# A nanobody against a hydrogenase maturation protease

The surface covered by this nanobody consisted of one face of a helix, the strand beside it and parts of nearby loops. It belonged to a hydrogenase maturation protease from an unclassified member of the Verrucomicrobiota.

The target sequence was: MLRHGVILKVPAVFMAKALIIGYGNPLRGDDGLGWHAARRLADVAATHDAGVLTCHQLMPELAQQISEVQTVVFVDAASEGPPGRLDWRRVEPQAGPVSFTHHVSLESLLGMAKELYGRSPQAFVVSIVGETFECGEDLSPAVRAALPALVKLVDDLLAGKT

The starting nanobody was: QVQLVESGGGSVQAGGSLRLSCAASGQGSNILSYGWFRQAPGKEREGVAALNWGSTKTYYADSVKGRFTVSLDNAKNTVYLQMNSLKPEDTALYYCAARNVIWPLTLRPEQYDYWGQGTQVTVSA

Co-folded model of the target and the binder:
């Protein structure tokens, strides 16, 4: 029982009730939306007992983490539509063959959570339509201007007010 | 790659004050949480204070609560630890740490990804 460092590392697990995942390339202009949004979501996360993380791509390894929460909100830039438009939708798990690539779709990731770990959270994706995806770390003015509304929307989704 | 460099350590008499700084570099856009930790000779590294980027909420170890204040200057990517009413038991090597996630605020060192080299604080009786 004893002795290995594992026993001494009791997880003081604050199992987050929710997870906010910002993804995209922070070096490609508005494709960094999820990363910029994550930096503005600390108080929303605290209010809803949520974690926040960022990644470049949705990786299969996330399936375990999202299977452990009740709700997940993904934040990503959209490439089509008028720049600055805020949109959201519910995401449902998609059953079927599991992709073996390094990145997966939202629906496939949720399907993997259900298939591999026995549960899939309530899931949403929130997006702002990007204006430029060229090299750069800054968001365009249109996208930056929509960030406060995005933060409010994530707060509402986690509160169940949709 | 995130790099953290601490400064501001030194020697002070009991009751005195010091302010530690931790400059973060490496395109800072992926740091979401900071923590201060300390390690006295022969002891385990322990958490002192933590905060999340863009939040006013902070968390402190009971042993420093009311005496220490953690803060962040977003524009300079610099986190500070103001230490007042210092005691000899505050003597330790102080480390800045960072994470690229927000979880519930934590003083568990194993949950931090990036670490500075440390700055020594010595408090004389």

All structures were predicted, and every statement about binding was inferred from them without any measurement. Residue numbers run sequentially along each chain and follow no antibody numbering scheme.

In the starting model, the binder's CDR1 and CDR2 loops lay along the target helix at Trp35, Ala38, Arg39 and Asp43, while CDR3 reached from Ala42 to the strand around Val52. Each candidate was made from, and compared with, the baseline, meaning the best design up to that point.

## The helix face and the neighbouring strand

The first candidate was S29G+S55T. Binder Ser29 in CDR1 had grazed target Trp35 and Arg39, and Ser55 in CDR2 had hydrogen-bonded to Asp43. Computed binding went down, and neither mutation was kept. Thr55 preserved that bond and rested against target Ala42, the Gly29 backbone bonded to Arg39, and binder Trp103 picked up target Ala50. These added contacts did not explain the loss, although glycine may have loosened the loop.

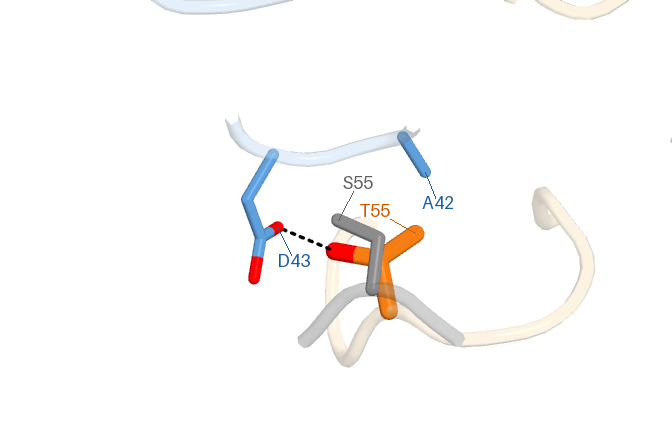
S55T beside target Ala42 and Asp43, with the old side chain in gray, the new one in orange and target residues in blue. Throughout, dashed lines are the polar contacts of just the one model drawn; the text counts only contacts that most of the models share.

W103L replaced a CDR3 tryptophan that had lain against target Ala16 and Gly51. The modelled interaction got stronger, and this became the baseline. Leu103 settled against target Val13 and Phe14 instead, suggesting that a smaller aliphatic side chain suited this hydrophobic edge better than a broad indole.

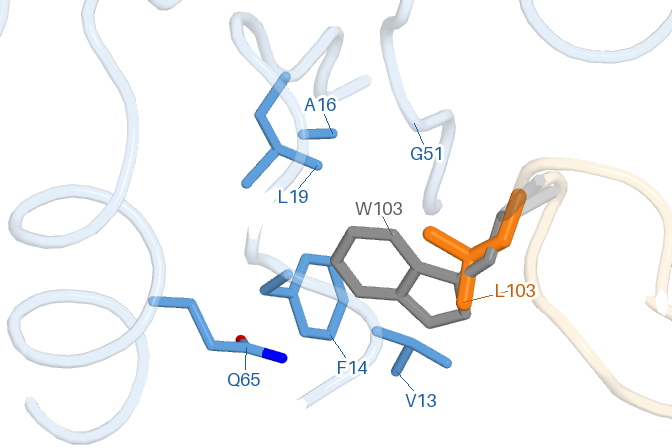
W103L with target Val13, Phe14, Ala16 and Gly51.

In N52D+I102Y, binder Asn52 had only brushed target Ala42, whereas Ile102 had nestled against Ala42 and Val52, its backbone hydrogen-bonded to that of Val52. The calculation strongly disfavored the pair, and the nanobody could no longer be placed reliably. Tyrosine may have been too large for the space between helix and strand, but the new negative charge could also have contributed.

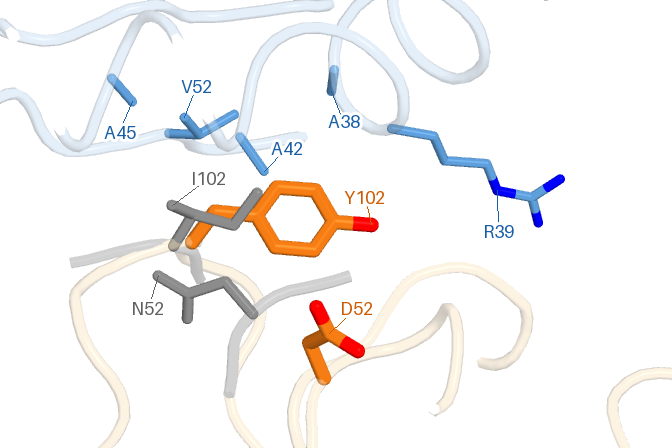
N52D+I102Y with target Ala38, Arg39, Ala42, Ala45 and Val52.

## The margins of the site and target Trp35

Y34M+Q111D changed binder residues in CDR1 and CDR3, neither of which had been in consistent contact with the target. Computed binding went up, and both mutations were carried forward. The new side chains made no lasting contact either, but framework Asn77 gained a hydrogen bond to target Arg39. An indirect effect on how the loops sat was plausible, though it could not be assigned to either mutation.

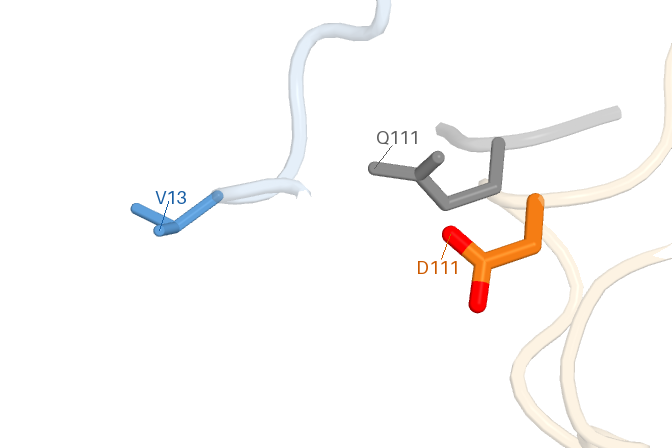
Q111D shown with target Val13.

S29V altered the CDR1 serine that lay at the very edge of target Trp35. The calculation favored it, so Val29 joined the baseline. Valine touched the indole just as lightly, leaving no obvious explanation in the contacts. Its compact, beta-branched side chain may have steadied the loop.

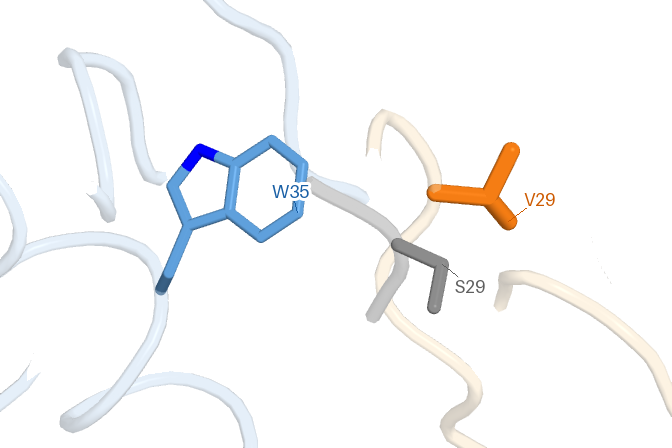
S29V next to target Trp35.

V29L then lengthened that side chain, which had only skimmed target Trp35. The modelled interaction got weaker, and valine stayed. Leu29 made glancing contact with Trp35 and Arg39, while binder Asn30 lost its hydrogen bonds to the Trp35 backbone and to Arg39. The longer residue probably shifted its neighbour out of a useful polar arrangement.

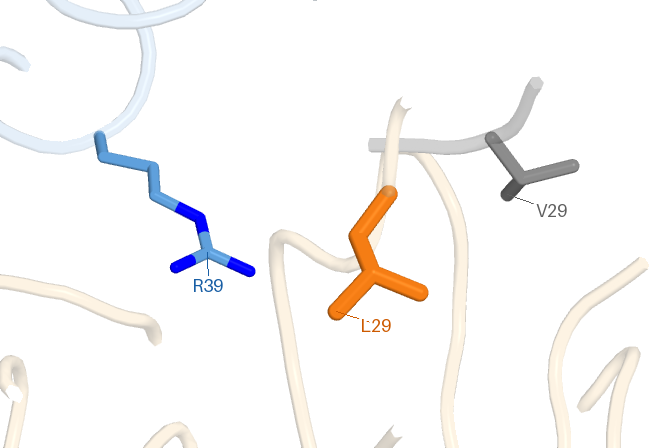
V29L near target Arg39, with the old binder laid onto the new pose.

## Target Arg39 and the CDR3 edge

W53Q exchanged the CDR2 tryptophan that had rested on target Arg39. Computed binding fell. Gln53 still lay against the arginine, and binder Asn30 gained packing there and a hydrogen bond to target Thr54, but binder Gln27 lost its contact with target Leu27. An indole offers arginine a broad, electron-rich face, which a small amide probably could not replace.

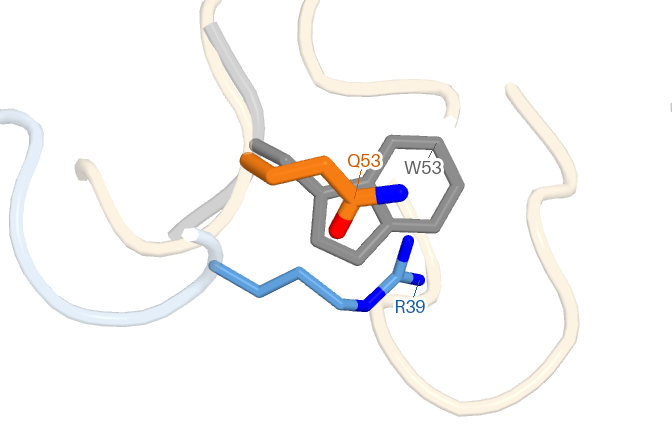
W53Q against target Arg39.

V101L+L103W enlarged two CDR3 residues. In the baseline, binder Val101 had marginal contact with target Val52 and Leu53, and Leu103 now only brushed Val13 and Gly51. The modelled interaction became much weaker. Leu101 was no more engaged than valine had been, and Trp103 leaned on target Ala50. Extra bulk on both sides of binder Ile102 may have disturbed its seating.

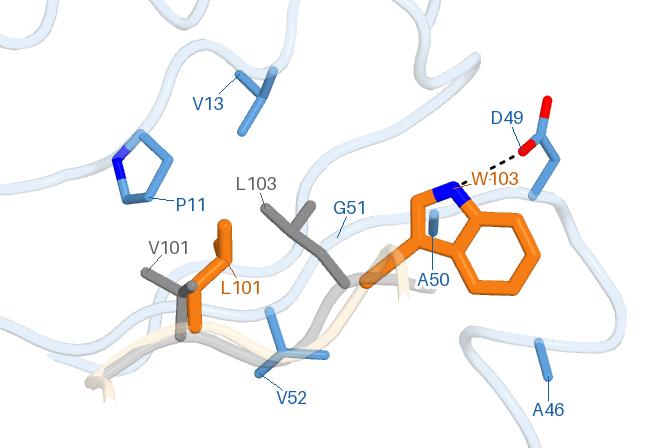
V101L+L103W with target Val13, Asp49, Ala50, Gly51 and Val52.

L103W alone restored the starting tryptophan in place of the leucine that grazed target Val13 and Gly51. It was disfavored by the calculation, though less heavily than the double mutation, implying that V101L had added its own cost. Trp103 spread over target Phe14, Met15, Ala16, Asp49 and Ala50 and hydrogen-bonded to Asp49. Binder Asn30 and Leu32 also gained packing on target Thr54 and Val52, respectively. The wider footprint did not account for the outcome, but leucine had now been preferred in both directions of the swap.

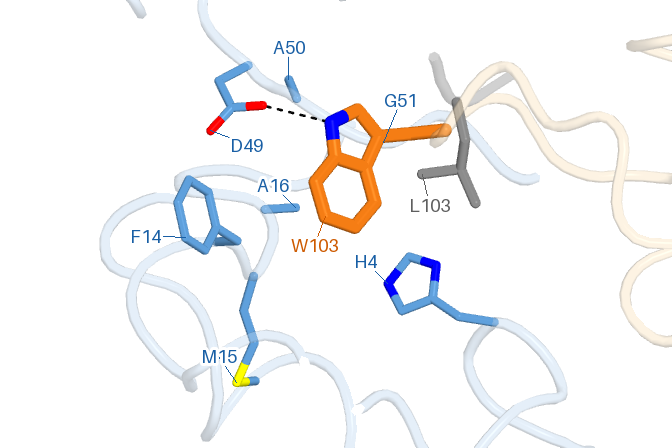
L103W among target Phe14, Met15, Ala16, Asp49 and Ala50.

## The target loop at Leu27 and the helix–strand junction

Q27L removed the amide of binder Gln27, which had lain against the target's identically numbered Leu27. Computed binding dropped sharply. The new leucine scarcely reached that residue, while binder Leu103 gained contact with target Ala12. Making the position hydrophobic thus produced no snug leucine pair, and the contacts left the size of the loss unexplained.

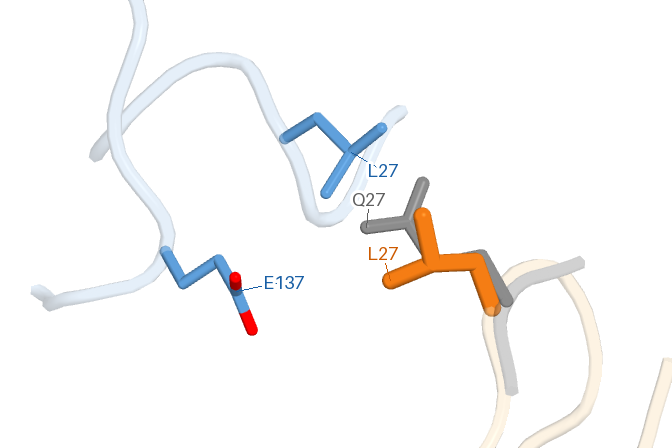
Binder Q27L with target Leu27 and Glu137.

I102G stripped away the side chain that had sat against target Ala42 and Val52, at the residue whose backbone paired with Val52. The calculation heavily disfavored it and gave no trustworthy placement of the binder. Glycine likely both emptied a hydrophobic contact and freed a backbone that needed to hold its shape.

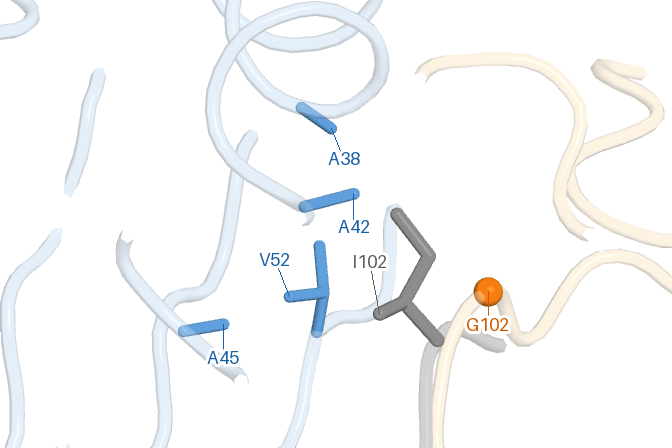
I102G with target Ala38, Ala42, Ala45 and Val52.

I102S put a small polar residue in place of the same isoleucine, between target Ala42 and Val52. Here too the modelled interaction got far weaker. Ser102 kept the backbone hydrogen bond and the contact with Val52 but no longer packed against Ala42. Binder Leu32 gained contact with Val52, and binder Gln27 came away from target Leu27. Backbone pairing was apparently insufficient without a hydrophobic side chain spanning helix and strand.

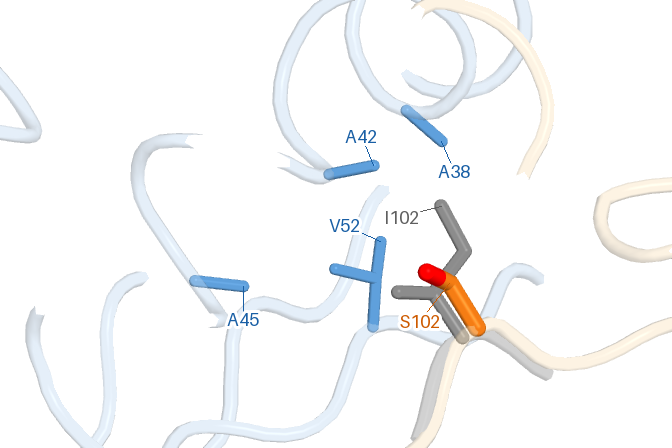
I102S with target Ala38, Ala42, Ala45 and Val52.

Q27T shortened the binder glutamine that rested on target Leu27. Computed binding was essentially unchanged, and the baseline kept Gln27. Thr27 had no persistent contact with the target, so that packing appeared dispensable. The earlier penalty for Q27L therefore probably came from introducing leucine more than from losing the glutamine contact.

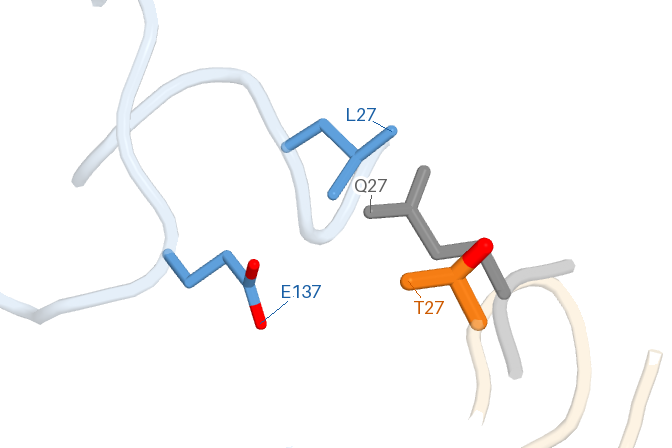
Binder Q27T with target Leu27 and Glu137.

## CDR1 along the helix

N30S+W53Y involved two partners of target Arg39. Binder Asn30 had hydrogen-bonded to it and to the backbone of Trp35 while also lying against Trp35, and binder Trp53 had covered the arginine. The modelled interaction weakened. Ser30 still touched Trp35 but traded those bonds for one to target Thr54, and Tyr53 remained on Arg39. Serine's shorter reach, tyrosine's smaller ring or both could have been responsible.

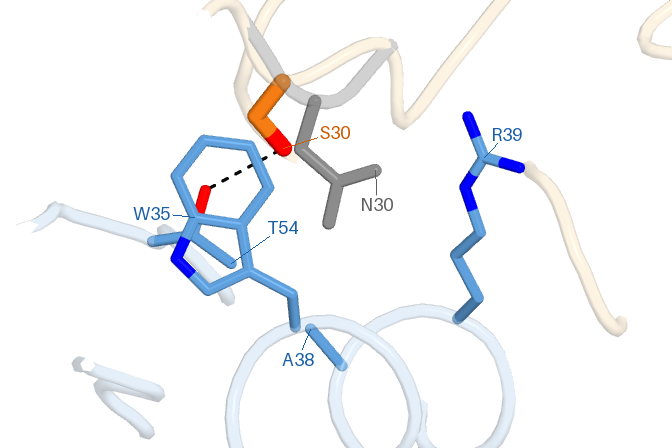
N30S with target Trp35, Ala38, Arg39 and Thr54.

N30A+L32I removed the same amide from its place by target Trp35 and Arg39, and moved the branch point of binder Leu32, which had fitted against Ala38 and Arg39. Computed binding went down steeply, and no dependable bound arrangement emerged. Lost hydrogen bonds and a poorer fit to the helix were both plausible causes, but this candidate could not separate them.

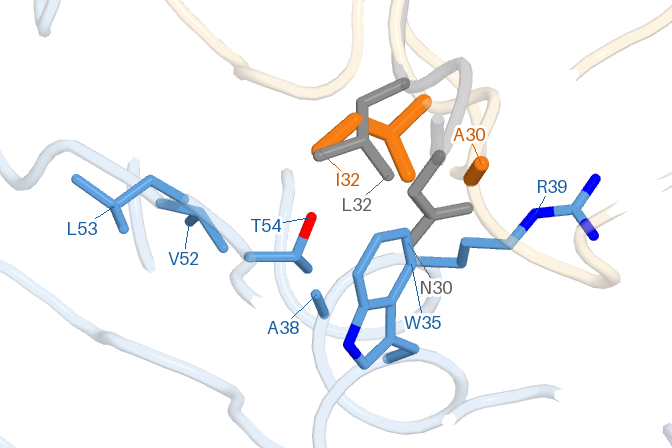
N30A+L32I with target Trp35, Ala38, Arg39, Val52 and Thr54.

V29F placed an aromatic ring where binder Val29 had lightly touched target Trp35. The calculation disfavored it. Phe29 made only the same faint contact, with no real packing between the rings. Together with the leucine result, this suggested that bulk beyond valine was poorly accommodated here.

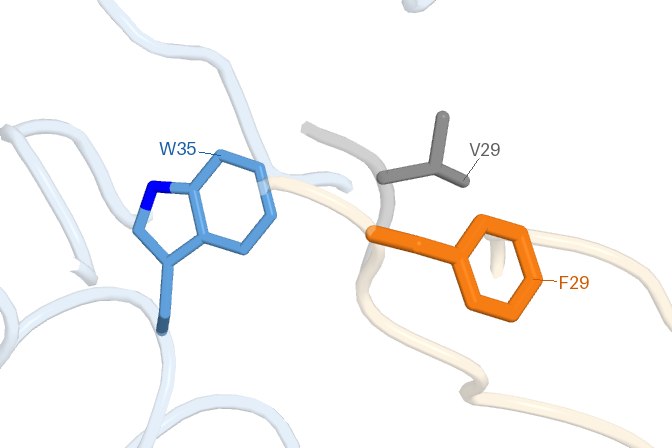
V29F next to target Trp35.

## The whole interface

The best design overall carried S29V+Y34M+W103L+Q111D. Its computed binding was far stronger than that of the starting nanobody, and its interface was predicted with confidence.

Its sequence was: QVQLVESGGGSVQAGGSLRLSCAASGQGVNILSMGWFRQAPGKEREGVAALNWGSTKTYYADSVKGRFTVSLDNAKNTVYLQMNSLKPEDTALYYCAARNVILPLTLRPEDYDYWGQGTQVTVSA

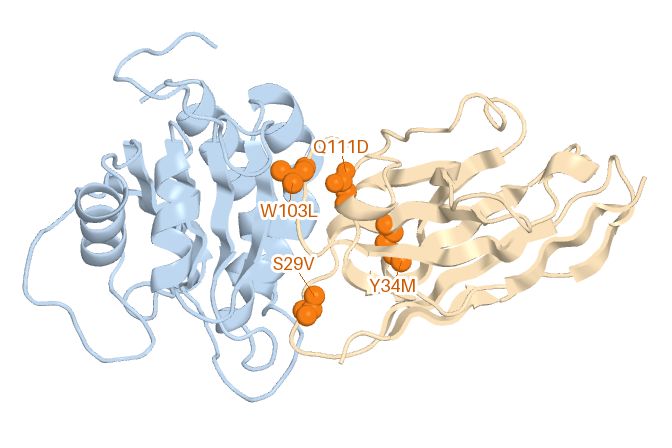
The final complex, with the target in pale blue, the binder in pale orange and side chains that differ from the start as orange spheres.

The predictions favored a binder that bridged the target's helix and strand with a medium-sized, branched hydrophobic residue. Binder Ile102 did this by packing against Ala42 and Val52 while pairing with the Val52 backbone. They also favored surrounding target Arg39 with mixed chemistry: aliphatic Leu32, aromatic Trp53, and hydrogen bonds from Asn30, Asn77 and the Ile31 backbone. Binder Asn30 also engaged target Trp35, and Ser55 bonded to Asp43. Among these binder positions, only 53 and 102 were mutated alone, so the case for the others was less direct.

At the binder's margins, the calculation preferred modest aliphatic side chains, valine at 29 and leucine at 103. It accepted polar glutamine or threonine at 27, and favored Met34 and Asp111 as a pair. The changes to avoid, by these predictions, were glycine or serine at 102, glutamine at 53, leucine at 27, and extra bulk at 29 or around 101 to 103, even where a larger side chain touched more of the target.